Interviewer: The target is a DUF1826 domain-containing protein from Acetobacteraceae: MGRLAPHVVACAHATVVMDLQRPDVDMVVWGRRIPATWEGTLTNCSQVPSALTFAGTPSEIADSLANPALHQDWSPLILTDVRDLSALFGALTGGVRQHIQLITPSRGETAFELPPDALRLICAYGSAGPEWCGSQNPKSGIVSTLTPFAVAFIKGAAEGKLGCLHRLPANIANGARPGPVLVMDTISR

The starting design is a 67-residue minibinder: SKEYKEALELLEEAEELAEKGNVTKEEIYDVAEKASKIFGDVNPDDPGSVQSVIIKILTILVALLQQ

How does it sit?

Designer: Nothing here is measured; every structure and outcome is a computed prediction. Binder helix 2 lays Y29, A32 and S36 across target H13, T15 and M18. Along helix 3, I55, L58, T59 and V62 cover a largely hydrophobic patch including target A14, W30, L88, A91 and L92.

Interviewer: Say we put T59→L and Q66→R into the binder. T59 rests on target L88, and Q66, ending helix 3, hydrogen-bonds to target Q21 and the L92 backbone. Gain, loss, or no real change?

Designer: A large predicted loss. L59 adds target A87, but R66 loses the bond to target Q21, and binder A32 and L58 leave target M18. The interface seems to shift, and either mutation could be responsible.

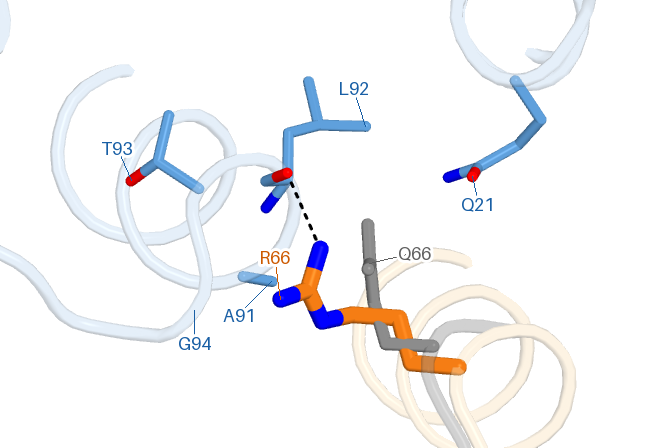
Q66→R near target Q21 and L92, with the old side chain gray, the new one orange and target residues blue. Only one of the repeated predictions is pictured each time, with dashes for its possible hydrogen bonds; the text follows the consensus of the predictions, so the two can differ.

Interviewer: In helix 2, E26 has no lasting target contact, while S36 touches target H13 and hydrogen-bonds to target T15. Do E26→K and S36→N weaken or strengthen the association?

Designer: They are predicted to strengthen it, and this design becomes the current lead. N36 keeps those contacts and also packs against target T15, so the longer amide may fit more snugly. K26 makes no steady contact, though its charge could contribute.

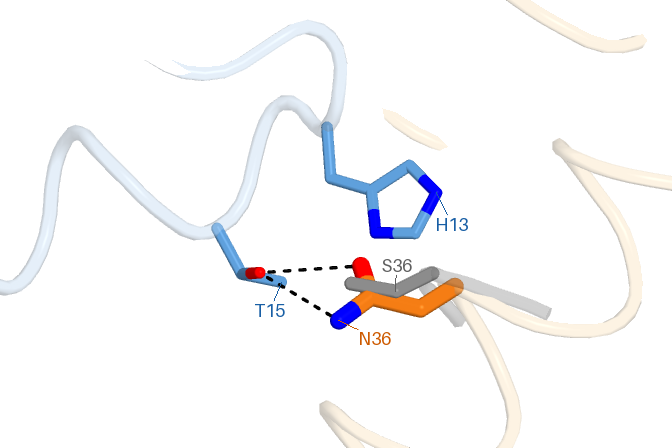
S36→N beside target H13 and T15.

Interviewer: In helix 3, I54 grazes target A14, and I55 sits against target W30, D84 and L88. Would I54→A with I55→R bind any differently from the current lead?

Designer: Yes, far more weakly in the prediction, with no reliable placement of the binder. Putting a long, charged side chain into a partly hydrophobic site is a plausible cause, though shrinking I54 may also matter.

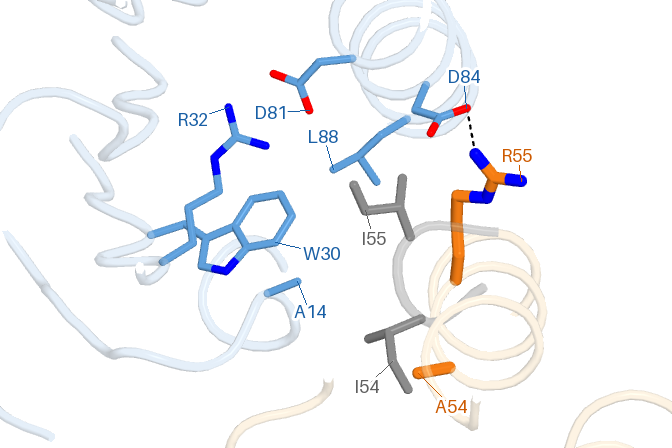
I54→A and I55→R near target A14, W30, D84 and L88.

Interviewer: Q51, early in helix 3, contacts target W30 and F149, while L58 reaches target A14, T15, V17, M18 and L88. Would Q51→E with L58→I bind better or worse?

Designer: Worse, as modelled. E51 moves to target R32, and I58 keeps only target A14 and T15, although binder F39 picks up target H13. Leaving the aromatic residues may be costly, but the mutations' effects cannot be separated.

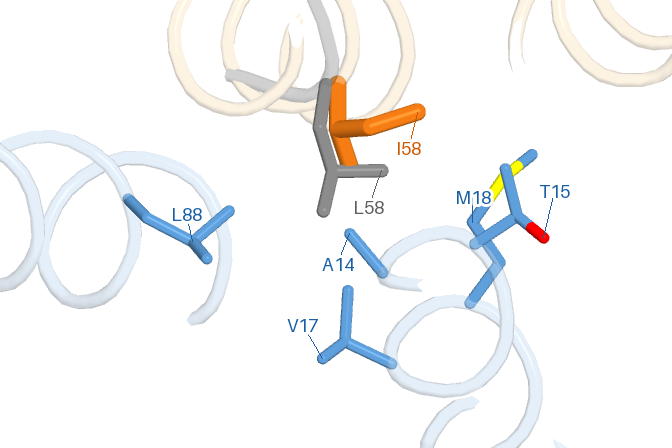
L58→I among target A14, T15, M18 and L88.

Interviewer: A32 lies against target T15 and M18, and loop residue D46 has no regular partner on the target. Frankly, are A32→M and D46→Y bad news for binding?

Designer: No, the prediction is neutral, and the current lead stays. M32 meets the same residues, and Y46 only brushes target P35. There seems to be room for methionine, with no evident reward.

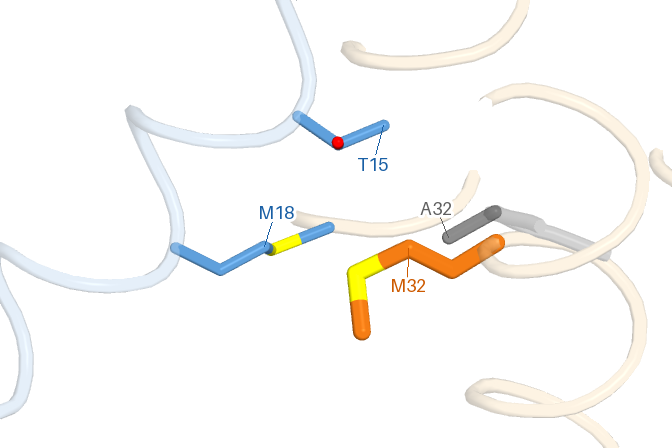
A32→M beside target T15 and M18.

Interviewer: Say we introduce I55→L and K56→M, where I55 contacts target W30, D84 and L88, and K56 just reaches target D84. Gain, loss, or no real change?

Designer: A predicted loss. L55 gives up target L88, and M56 has no steady contact. Leucine's different branching may fit less well, and removing a positive charge near target D84 could add to the cost.

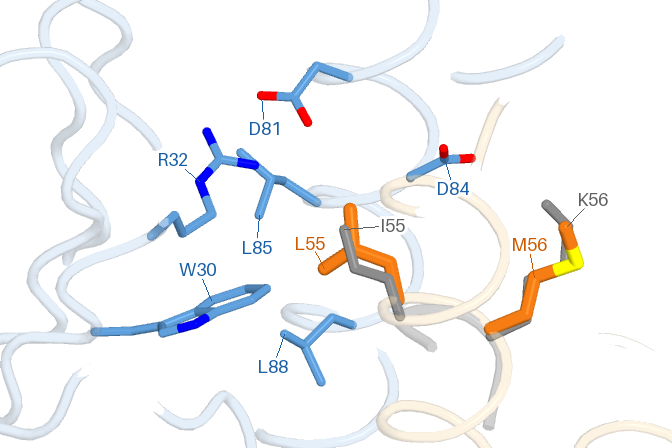
I55→L and K56→M near target W30, D84 and L88.

Interviewer: N36 packs against target H13 and T15, hydrogen-bonding to the latter, and loop residue P44 shares a backbone hydrogen bond with target A36. Do N36→L and P44→Y weaken or strengthen the association?

Designer: They weaken it greatly in the prediction. L36 retains only target H13, and Y44 loses the loop contact. Leucine's side chain cannot hydrogen-bond, and replacing proline may loosen the loop.

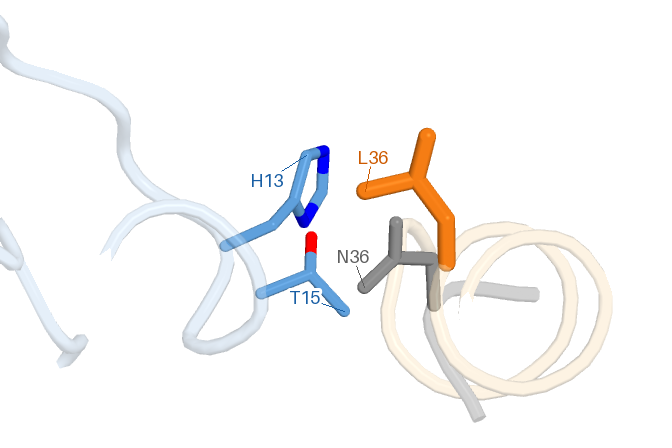
N36→L beside target H13 and T15.

Interviewer: Take I55→H and T59→V. Both old residues touch target L88, and I55 also meets target W30 and D84. Would binding differ?

Designer: Essentially no, as computed, so neither is kept. H55 holds target W30 and D84 and trades target L88 for L85. V59 covers target A87 and L88, and binder Q66 gains a hydrogen bond to the target's A91 backbone. A modest ring apparently fits at 55.

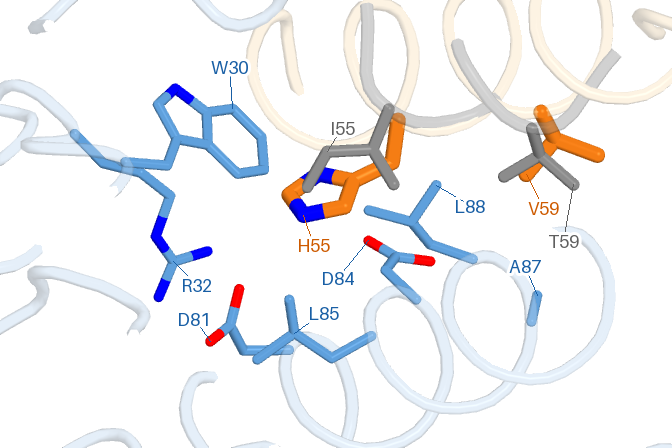
I55→H and T59→V near target W30, D84, L85 and L88.

Interviewer: At those same positions, over target W30, D84 and L88, would I55→W with T59→V bind better or worse than the current lead?

Designer: Far worse, by prediction, and no convincing bound arrangement emerges. Only position 55 differs from the histidine design, so tryptophan accounts for the drop. Its double ring is probably too bulky.

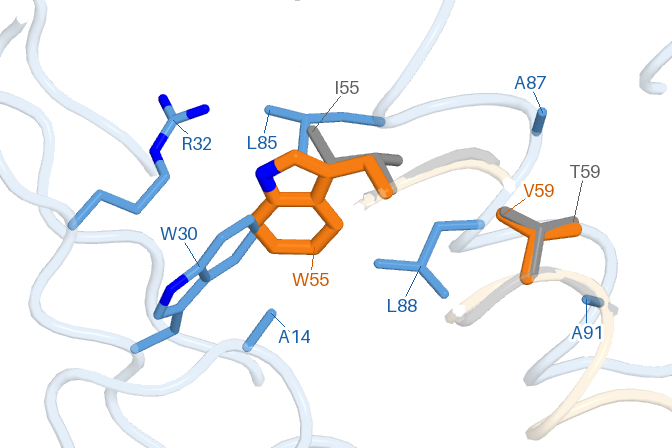
I55→W and T59→V laid onto the earlier design's pose, near target W30, L85 and L88.

Interviewer: Are N36→L and P44→F bad news? They replace residues that hydrogen-bond to target T15 and A36, respectively.

Designer: Yes, predicted binding suffers badly, and the binder's position becomes uncertain. Both designs with L36 fare poorly, but both also replace P44, so either site could be the cause.

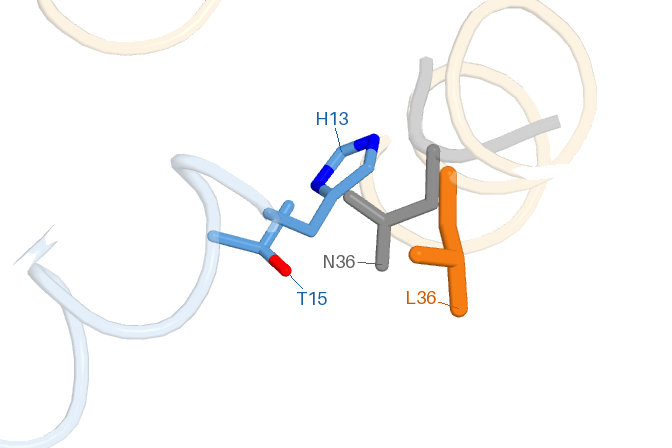
N36→L with target H13 and T15.

Interviewer: Say we make T59→D and L65→S. T59 rests on target L88, and L65, late in helix 3, on target M18 and Q21. Gain, loss, or no real change?

Designer: No real change is predicted, and the current lead stands. D59 only skims target A87 and L88, S65 hydrogen-bonds to target Q21, and binder Q66 bonds to the target's A91 backbone. New polar contacts may offset lost packing.

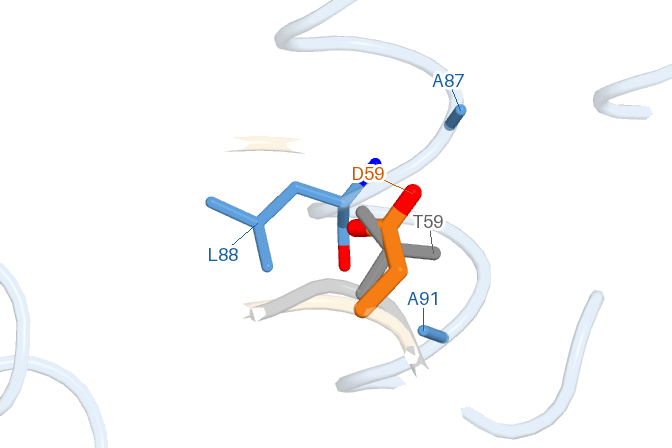
T59→D near target A87, L88 and A91.

Interviewer: V62 nestles against target A91 and L92, while A63 grazes target A91. Do V62→Y and A63→Y weaken or strengthen the association?

Designer: They sharply weaken the modelled association. Yet Y62 adds target M18 and Q21, and Y63 settles against target A91, so the contacts alone don't explain it. The large rings may crowd a closely fitting helix.

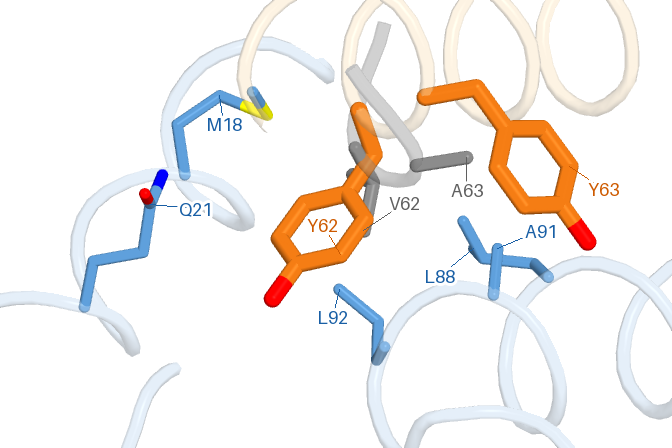
V62→Y and A63→Y near target M18, Q21, A91 and L92.

Interviewer: S52 hydrogen-bonds to target D84, and L58 spans target A14, T15, V17, M18 and L88. Would S52→H with L58→S bind any differently?

Designer: Yes, it is expected to bind much more weakly. H52 still bonds to target D84 and packs against it, but S58 scarcely reaches target A14, T15 and L88. Small, polar serine probably leaves this hydrophobic patch poorly covered.

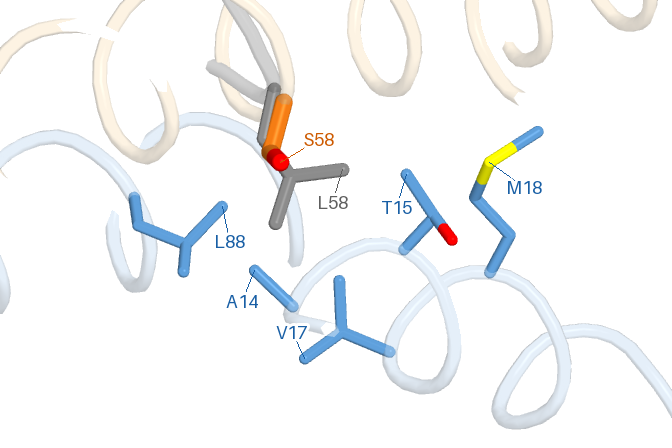
L58→S among target A14, T15, M18 and L88.

Interviewer: N36→T and I55→E alter the residue on target H13 and T15 and the one on target W30, D84 and L88. Better or worse?

Designer: Far worse in the prediction, with no dependable pose to inspect. Glutamate may be repelled by target D84, and threonine may not reproduce asparagine's fit.

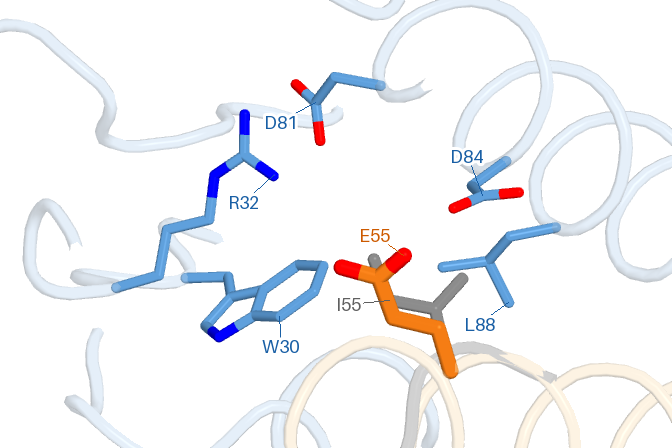
I55→E near target W30, D81, D84 and L88.

Interviewer: V62 packs against target A91 and L92, which Q66 only brushes in the current lead. Honestly, are V62→I and Q66→W bad news?

Designer: Yes, computed binding suffers. I62 adds target M18, W66 remains in glancing contact, and binder E19 meets target R33. Those contacts offer no clear cause, though both designs that enlarge V62 lose ground.

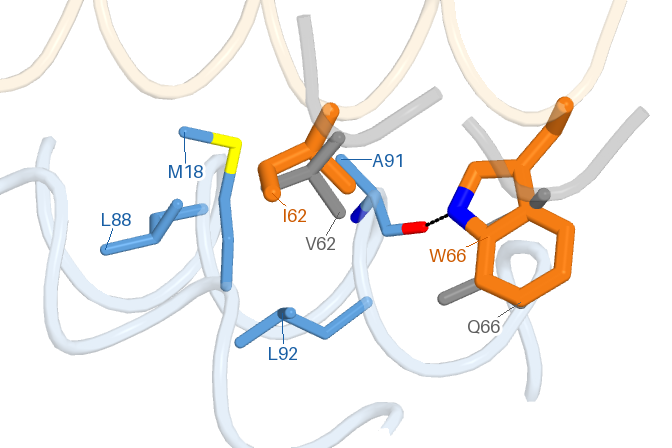
V62→I and Q66→W near target M18, A91 and L92.

Interviewer: Say we put K5→D into helix 1 and G40→D into helix 2, where neither old residue steadily contacts the target in the current lead. Gain, loss, or no real change?

Designer: A predicted gain, and both join the current lead. D40 hydrogen-bonds to target H13, offering a carboxylate where glycine has no side chain. That is the likeliest reason, although D5, still without steady contact, could act through charge.

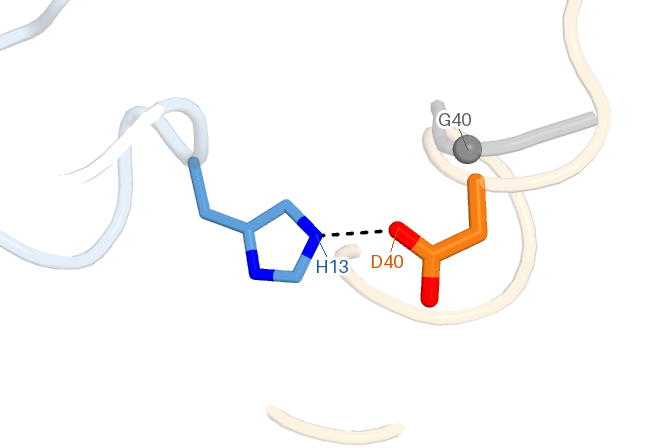
G40→D beside target H13.

Interviewer: L58 contacts target A14, T15, V17, M18 and L88, and A63 lightly touches target A91. Do L58→V and A63→Y weaken or strengthen the association?

Designer: They strengthen it, as predicted, and both are kept. V58 holds target A14 and T15, and Y63 only grazes target A91. Binder L61 now covers target M18, while S52 loses its bond to target D84. Compact valine may let the helix settle differently, but I58 has the same partners in a design that fares worse, so the explanation is uncertain.

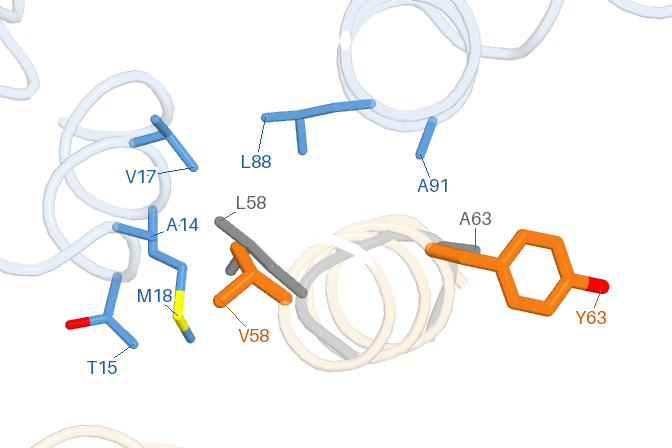
L58→V and A63→Y near target A14, T15, M18 and A91.

Interviewer: Which design is best overall?

Designer: That one, carrying K5→D, E26→K, S36→N, G40→D, L58→V and A63→Y: SKEYDEALELLEEAEELAEKGNVTKKEIYDVAEKANKIFDDVNPDDPGSVQSVIIKIVTILVYLLQQ

It is predicted to bind far better than the start, with a confidently modelled interface.

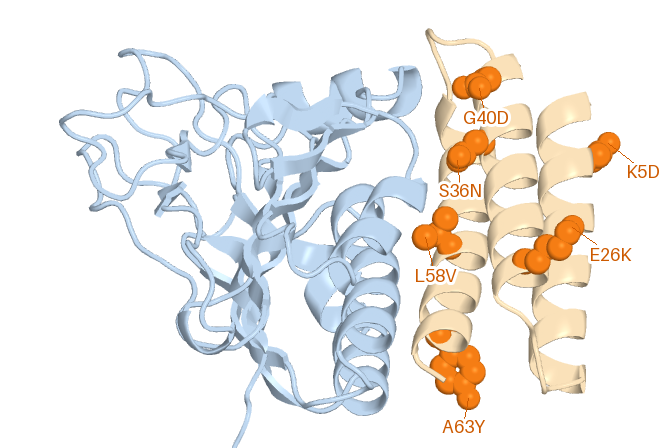
The whole final complex, with the target pale blue, the binder pale orange and side chains that differ from the start as orange spheres.

Interviewer: What does this target want from a binder?

Designer: Around target H13 and T15, the predictions favor hydrogen-bonding side chains, N36 and D40, with F39 packing alongside. Binder Y29, A32, L61 and L65 surround target M18. Along helix 3, they favor compact, branched hydrophobic residues: I55 on target W30, V58 on target A14 and T15, and V62 on target A91 and L92. Nearby, Q51 meets target W30 and R32, and K56 forms a salt bridge with target D84.

Positions 32, 59 and 65 tolerate some change, and histidine is tolerated at 55 alongside V59. The clearest thing to avoid is tryptophan at 55. Designs with arginine or glutamate there, serine at 58, larger residues at 62, or leucine at 36 together with a replaced P44 are also disfavored, though paired mutations leave each one's share uncertain.